Antibody recognition of a SnoaL-like domain protein

The antibody covered a surface of helices, strands and loops on a SnoaL-like domain-containing protein from Actinomycetes, where aromatic and aliphatic side chains lay among charged ones. Structures and outcomes were all computed, and none was checked by experiment.

Target: MTQEELLAVANAYVECYNSDDLATMKTLMSEDVEVTHHNRGVHRIGRDIVFAGKEGAAAVIPDKHFRDRRRIVAFDDVVLIEHTWAATAKADMPGFAKAGESIELELCTVMTIQDGKIVKYDDYG

Starting antibody Fv: VH: EVQLVESGGGLVRPGRSLRLSCTVSGFTFSFLALSWVRQAPGKGLEWISFISNKQFGGTKEYAASVKGRFTISRDDSKNIAYLQMNSLKTEDTAVYYCTRFVNDIDSGGFSYFDDVWGQGTTVTVSS VL: DIQMTQSPSSLSASVGDRVTITCRTSQDTYPFLAWYQQKPGKAPKLLIFDAKVLQTGVPSRFSGSGSGTVFTLTISSLQPEDFAAYYCQQHFFGVTTFGQGTRLEIK

Here is the predicted structure of the unmutated complex.
Amino acid sequence: MTQEELLAVANAYVECYNSDDLATMKTLMSEDVEVTHHNRGVHRIGRDIVFAGKEGAAAVIPDKHFRDRRRIVAFDDVVLIEHTWAATAKADMPGFAKAGESIELELCTVMTIQDGKIVKYDDYG
Amino acid sequence: EVQLVESGGGLVRPGRSLRLSCTVSGFTFSFLALSWVRQAPGKGLEWISFISNKQFGGTKEYAASVKGRFTISRDDSKNIAYLQMNSLKTEDTAVYYCTRFVNDIDSGGFSYFDDVWGQGTTVTVSS
Amino acid sequence: DIQMTQSPSSLSASVGDRVTITCRTSQDTYPFLAWYQQKPGKAPKLLIFDAKVLQTGVPSRFSGSGSGTVFTLTISSLQPEDFAAYYCQQHFFGVTTFGQGTRLEIK
Repeated sequence: MTQEELLAVANAYVECYNSDDLATMKTLMSEDVEVTHHNRGVHRIGRDIVFAGKEGAAAVIPDKHFRDRRRIVAFDDVVLIEHTWAATAKADMPGFAKAGESIELELCTVMTIQDGKIVKYDDYG
Repeated sequence: EVQLVESGGGLVRPGRSLRLSCTVSGFTFSFLALSWVRQAPGKGLEWISFISNKQFGGTKEYAASVKGRFTISRDDSKNIAYLQMNSLKTEDTAVYYCTRFVNDIDSGGFSYFDDVWGQGTTVTVSS
Repeated sequence: DIQMTQSPSSLSASVGDRVTITCRTSQDTYPFLAWYQQKPGKAPKLLIFDAKVLQTGVPSRFSGSGSGTVFTLTISSLQPEDFAAYYCQQHFFGVTTFGQGTRLEIK
């Protein structure tokens, strides 16, 4: 895939995430996608598993979104994004926030993209 | 691989104190949140305390059964968490486990669970 | 406080059986429910988090379902190594509670 094609997939994913378009977001991930949150030590394999977790989040952080992109770089089969993940807690979230407070994570997101689909998704931050 | 090893258990009389340690390896300790869970002989699991990482304020929570008597703490420079147990009672007799408390929040979802457990250290409180 | 009730408290079954363990909560816990297995003399082991997500390395015969106040753990074809105690756990915004446990014994 060209760098332009890689960027298109990564940007489409971020747009779908921010607009809560789960149906389109599913089409952007491979069935056997691996998702790792390195600072949390969490590893999930499988698109259905990843999307079950996203559905659960809506109850507590319905306004979750990416913002303040500082860098996006495509090389080989990879896209790297430096951005902020943010949400407002709807309820108390132990270890993160009290109800009504803002949550922010400064993330480096690394997507490995093959055949127009995200096959690996790594968050650092 | 992440490993948690508890130590400091033993036999103590009621009213005395004991400090448990949980030594962590195989993970960046400063990102780790940690829980203590106990199990009395022949009984089920009881969560007793958790401490978050410093990035999220190092907040502490306690079960009602131990609040005011137990104190959780961490020393990130040594990769150790502690449970200070004061005014021990016979009902505090249990195996004490430390666990990695996963509080996962980011683009992938939101969840809480205890995914790595130590093998436990036994505390017996009897006269 | 959230009350957690597992049923049954104990269960006898044969290898190859399909078994189901139920966890009921006194309040809506969303999908924030986990299942653990504990063999005698061993530490608990995470099986399932977020009600239905299988932890890495857990055999596919284990599955979880449910939302709100009723959750189930199912073992589709019981194996000899599955005879153990099982616990549900909820996390509800600053409070964490385990169910009382279910003992699964060989018939």

Numbering runs sequentially along each chain. Substitutions and residues labelled heavy-chain or light-chain belong to the antibody, and all other residues to the target. At the start, the third heavy-chain loop reached His37, Arg44, Trp85 and Phe96, while the light chain lay against the helix bearing Gly56 and Ala59. Each mutant was made from the incumbent, the best design so far, and compared with it.

1. Heavy-chain D106S was paired with light-chain F93T. The aspartate had hydrogen-bonded to His37 close to the like-charged Asp123, and the phenylalanine had no steady contact. The mutant scored level with the starting design, which stayed the incumbent. Serine still lay against His37, and threonine grazed Pro94. Relief of the repulsion may have been offset by the lost hydrogen bond.

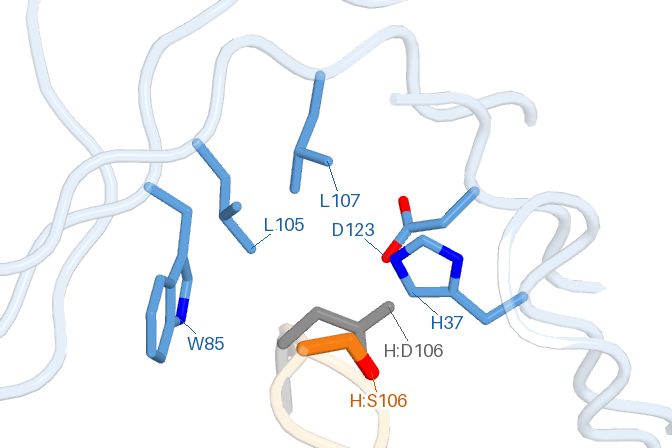
Heavy-chain D106S near His37 and Asp123, with the old side chain gray, the new one orange and target residues blue. These views use one predicted model apiece and draw its polar contacts as dashes; only those that persist from model to model count as bonds in the text.

2. Heavy-chain G108K and F110L changed a glycine that skimmed His37, Val50, Gly53 and Lys54, and a phenylalanine resting on Ala57, Val60 and Met93. The pair came out ahead in the prediction and was carried forward. Lysine reached Val50, and leucine kept the ring's partners. An aliphatic side chain apparently sufficed for that nonpolar patch, though the gain could not be assigned to either substitution.

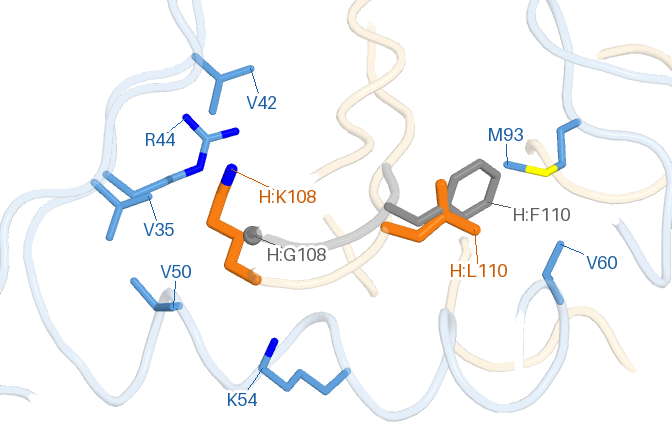
Heavy-chain F110L and G108K with Val50, Val60 and Met93.

3. Heavy-chain D106W and L110M replaced the aspartate at His37 and the leucine on Ala57, Val60 and Met93. This mutant scored far below the incumbent. Tryptophan met His37 without a hydrogen bond, methionine spread to Gly56 and Ile61, and heavy-chain Phe56 left Leu105. The indole may have been too bulky for its polar surroundings, but it was not tested alone.

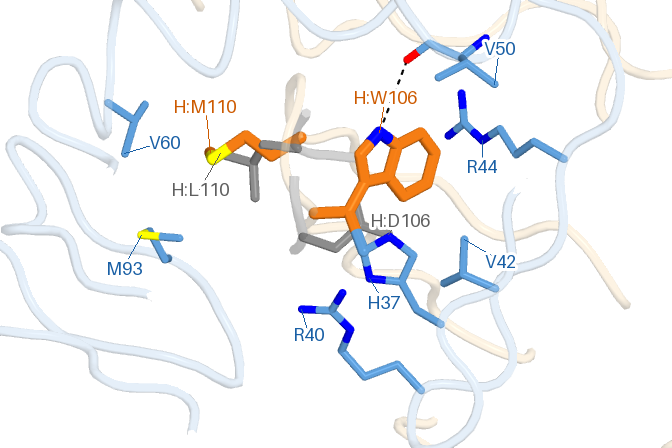
Heavy-chain L110M and D106W with His37, Arg44, Val60 and Met93.

4. Heavy-chain F56I and S107L altered a ring lying on Phe96 and Leu105 and a serine touching Tyr17 and Phe66. The prediction put the mutant behind. Isoleucine exchanged Leu105 for Gly95, leucine settled among Met29, Val35, Val50 and Tyr121, and light-chain contacts with Val60 and Arg44 disappeared. Accommodating the leucine may have disturbed the fit elsewhere.

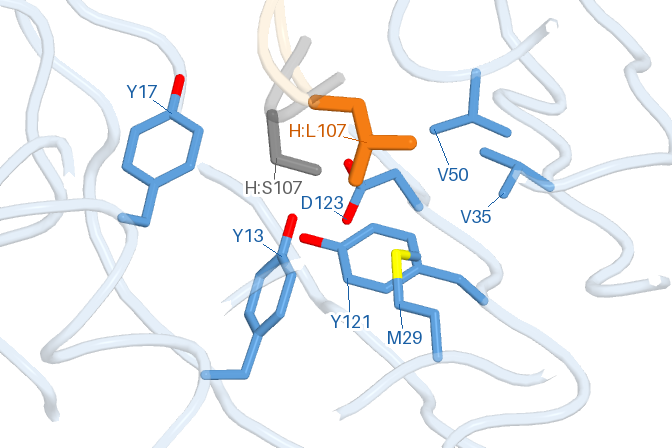
Heavy-chain S107L among Tyr17, Met29, Val35, Val50 and Tyr121.

5. Heavy-chain F56I, again removing the ring from Phe96 and Leu105, was combined with heavy-chain F113Y, at a residue resting on Arg44. The mutant scored below the incumbent. Isoleucine once more missed Leu105, and tyrosine only brushed Val42 and Arg44. The shared result suggested that phenylalanine's reach mattered at heavy-chain position 56, although isoleucine always had a partner substitution.

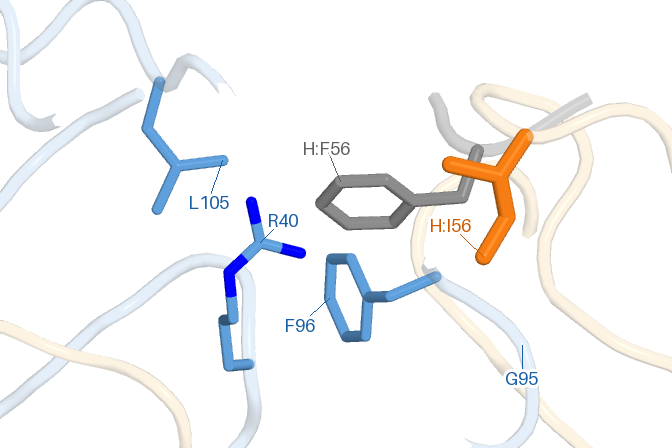
Heavy-chain F56I beside Gly95, Phe96 and Leu105.

6. Light-chain D50H and F92N replaced an aspartate that grazed Gly53 and a phenylalanine that covered Val60. The mutant fell far behind in the prediction. Histidine lay against Ala52, asparagine found no lasting partner, and contacts with Gly95, Leu105 and Ala59 were lost. Removing the ring from Val60 was a plausible cost, even though light-chain Phe93 took up contact there.

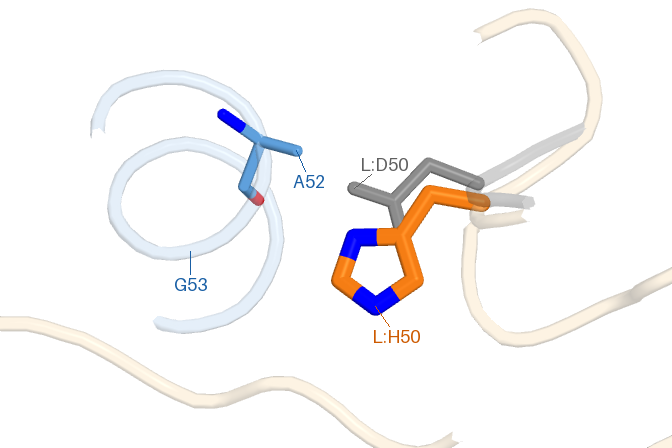
Light-chain D50H near Ala52 and Gly53, with the old binder laid onto the new pose.

7. Heavy-chain S107G and K108G removed the side chains touching Tyr17 and Phe66, and Val50, respectively. This mutant scored above the incumbent and replaced it. The pose shifted, with backbone hydrogen bonds running from the first glycine to Lys54 and Asp123 and from the second to Arg44. Glycine's small size and flexibility probably let the main chain approach these charged groups. The reversion at heavy-chain position 108 also showed that the lysine was dispensable.

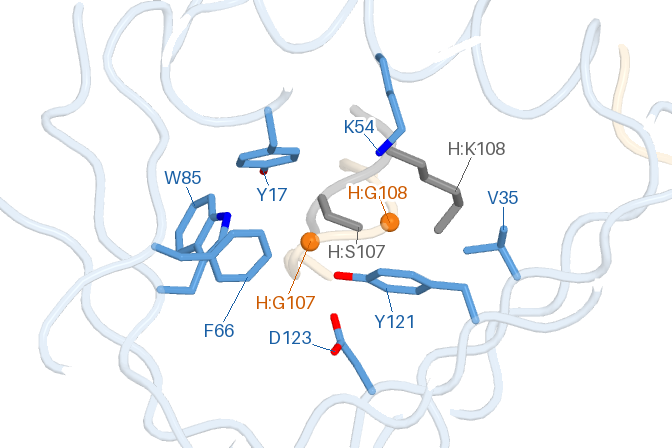
Heavy-chain K108G and S107G with Tyr17, Lys54, Phe66 and Asp123.

8. Heavy-chain G107L and G108E added side chains where the backbone had bonded to Lys54, Asp123 and Arg44. The mutant came out behind in the prediction. In a shifted pose, leucine met Tyr13, Val35, Val50 and Tyr121, while glutamate formed a salt bridge with Lys64 but sat near the like-charged Asp20. These contacts apparently did not repay the loss of the glycines' hydrogen bonds.

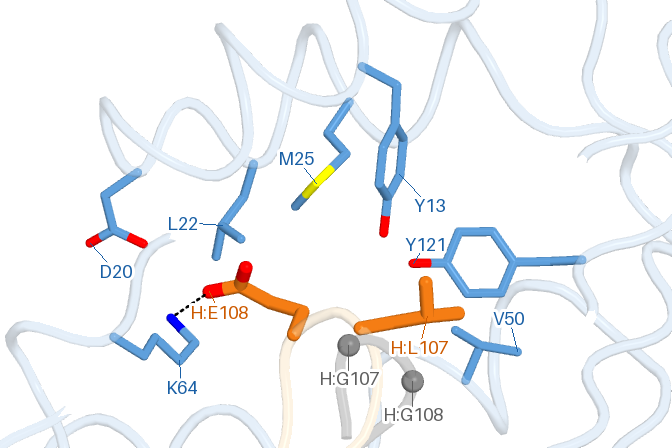
Heavy-chain G107L and G108E with Tyr13, Asp20, Val50, Lys64 and Tyr121.

9. Heavy-chain G107L, at the glycine bonded to Lys54 and Asp123, was joined by light-chain F92L, at the ring on Val60. The pair scored below the incumbent. The pose moved, and the heavy-chain leucine entered the same nonpolar pocket, keeping the bond to Lys54 but not to Asp123. The light-chain leucine hardly reached Val60. Leucine at heavy-chain position 107 had now accompanied a decline with different partners, suggesting that filling this pocket was unhelpful.

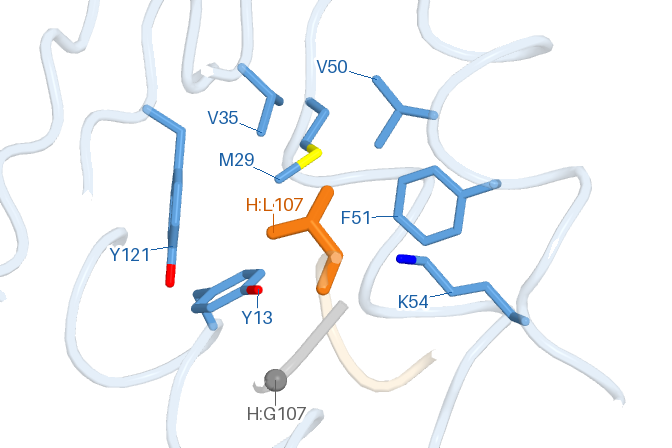
Heavy-chain G107L among Tyr13, Met29, Val35, Val50, Lys54 and Tyr121, with the old binder laid onto the new pose.

10. Heavy-chain L32E and T59P changed a leucine against Arg40 and a threonine at the fringe of Gly95. The prediction placed this mutant far behind. Glutamate only skimmed Arg40 and Gly41, forming no salt bridge, and heavy-chain hydrogen bonds to the backbone of Pro94 and Gly95 vanished. Proline may have distorted its own loop, but its marginal contact with Gly95 explained little.

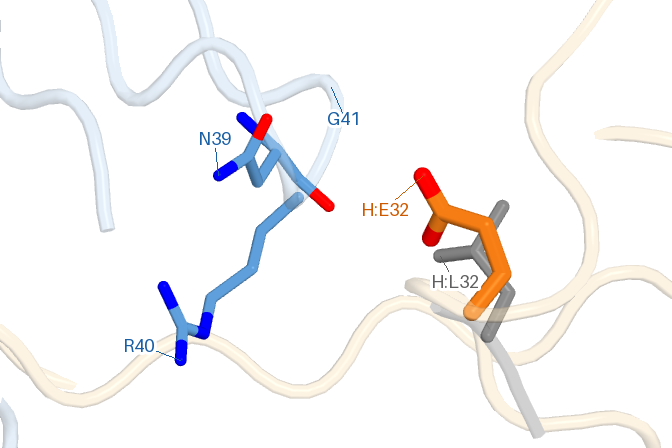
Heavy-chain L32E beside Asn39, Arg40 and Gly41.

11. Heavy-chain I105V shortened a side chain lodged among Ile61, Trp85 and Phe96, and light-chain D50Y replaced an aspartate that now formed a salt bridge with Arg44. The mutant scored far below the incumbent. Valine exchanged Ile61 for Met93, while tyrosine hydrogen-bonded to Arg44 and pressed on Gly53. Either a looser hydrophobic fit or a ring crowding the helix could have been responsible.

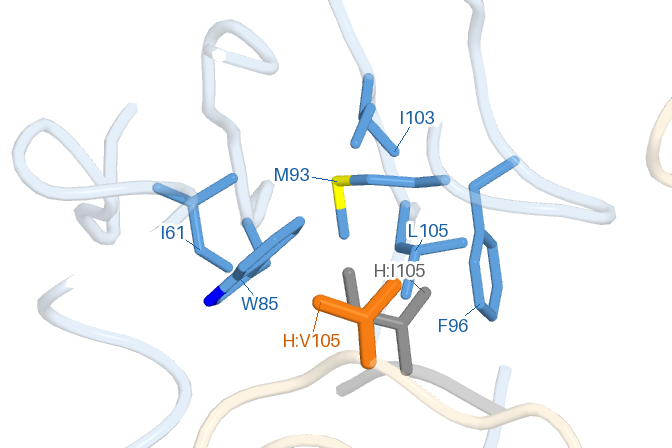
Heavy-chain I105V among Ile61, Trp85, Met93 and Phe96.

12. Heavy-chain D106N and light-chain D50K replaced the aspartates that lay against His37 and Asp123 and paired with Arg44, respectively. The mutant came out about even in the prediction, and the incumbent stayed. Asparagine hydrogen-bonded to Arg40 and Asp123, and lysine rested on Gly53. Either the salt bridge to Arg44 counted for little, or turning a repulsion into a hydrogen bond compensated for its loss.

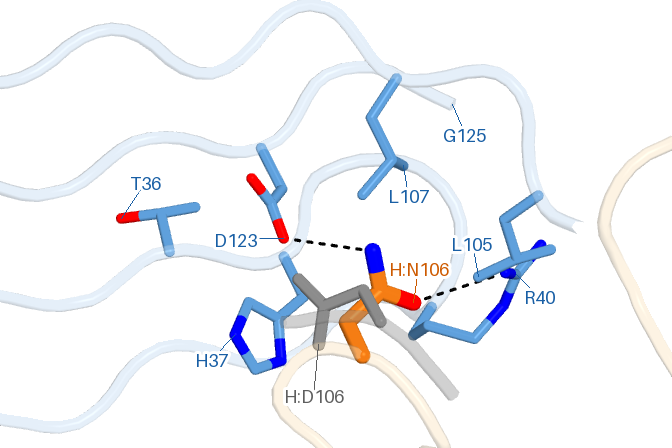
Heavy-chain D106N near His37, Arg40 and Asp123.

13. Light-chain D50Y and V53T changed the partner of Arg44 and a valine on Ile49. Together they scored far below the incumbent. Tyrosine lay on Ala52 and Gly53 with no bond to Arg44, and threonine kept contact with Ile49. Since the mutant with lysine at light-chain position 50 had held level, ring bulk seemed a likelier fault than lost charge alone.

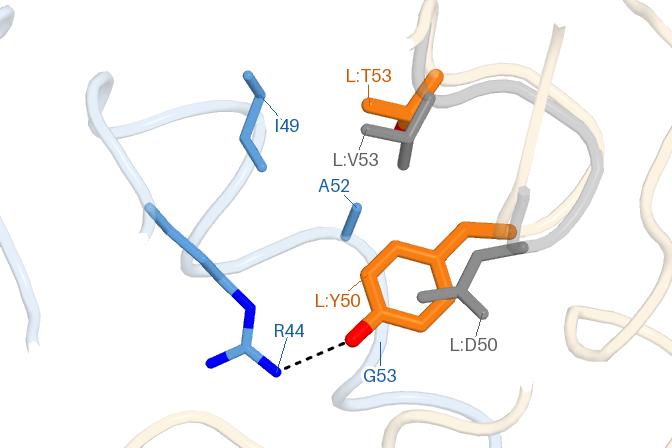
Light-chain D50Y and V53T with Arg44, Ile49, Ala52 and Gly53, the old binder laid onto the new pose.

14. Light-chain V53L and F92W enlarged the residues touching Ile49 and Val60. The mutant came out far behind in the prediction. Both kept their partners, while heavy-chain contacts around Arg40 and Gly95 rearranged. Extra bulk may have altered how the antibody sat on the helix, though the local contacts did not account for so large a drop.

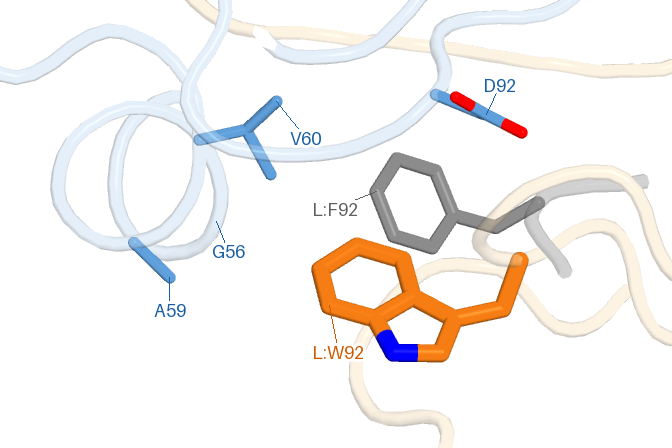
Light-chain F92W near Gly56, Ala59, Val60 and Asp92.

15. Heavy-chain N103V and D106S replaced an asparagine that touched Phe96 and bonded to the Gly95 backbone, and the aspartate against His37 and Asp123. The mutant scored above the incumbent and was kept. The pose shifted, leaving valine on Phe96 and serine on His37. A nonpolar partner for the ring and removal of the acid near Asp123 both made chemical sense. Serine had brought no net gain in the first mutant, so the benefit may have depended on valine or on the remodelled loop.

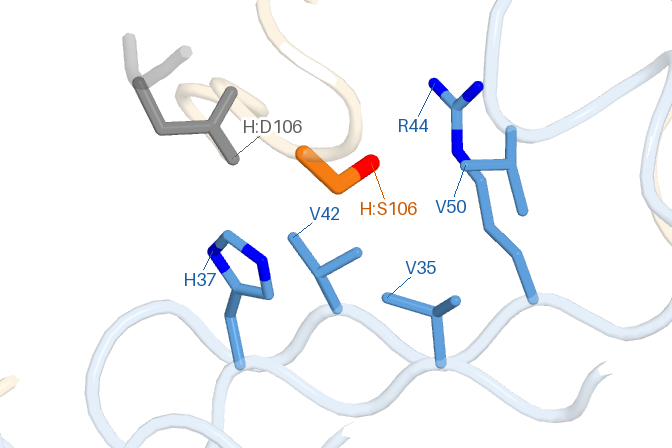
Heavy-chain D106S with Val35, His37, Val42 and Arg44, the old binder laid onto the new pose.

The last mutant was the best overall and scored far above the start, with a confidently predicted interface. It carried heavy-chain N103V, D106S, S107G and F110L, and an unchanged light chain.

Final antibody Fv: VH: EVQLVESGGGLVRPGRSLRLSCTVSGFTFSFLALSWVRQAPGKGLEWISFISNKQFGGTKEYAASVKGRFTISRDDSKNIAYLQMNSLKTEDTAVYYCTRFVVDISGGGLSYFDDVWGQGTTVTVSS VL: DIQMTQSPSSLSASVGDRVTITCRTSQDTYPFLAWYQQKPGKAPKLLIFDAKVLQTGVPSRFSGSGSGTVFTLTISSLQPEDFAAYYCQQHFFGVTTFGQGTRLEIK

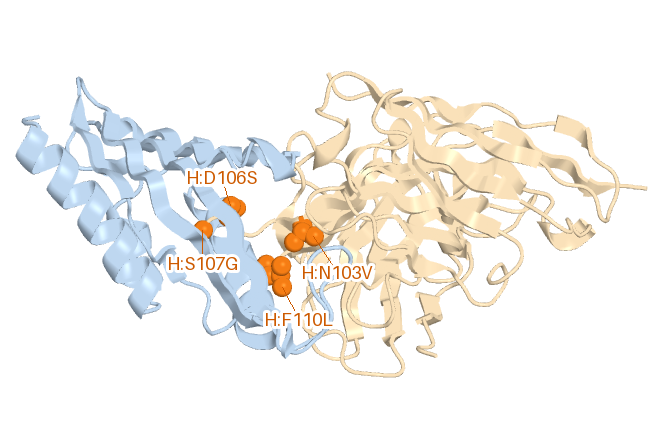
The final complex, with the target pale blue, the binder pale orange and side chains that differ from the start as orange spheres.

The predictions favored nonpolar cover for this target's hydrophobic patches. In the heavy chain, that meant Phe56 and Val103 on Phe96, Ile105 on Trp85, and Leu110 across Ala57, Val60, Ile61 and Met93. In the light chain, Val53 lay on Ile49 and Phe92 ended beside Ala91, and every mutant that replaced either scored lower. Arg44 was met by an acid, heavy-chain Asp104. Near His37 and Asp123, the predictions favored a small neutral residue at heavy-chain position 106 followed by two glycines, although the glycines' hydrogen bonds did not persist in the final pose.

They disfavored leucine at heavy-chain position 107, tryptophan at 106, isoleucine at 56, and rings at light-chain position 50. Because substitutions always came in pairs, these preferences remained inferences, firmest where they recurred with different partners.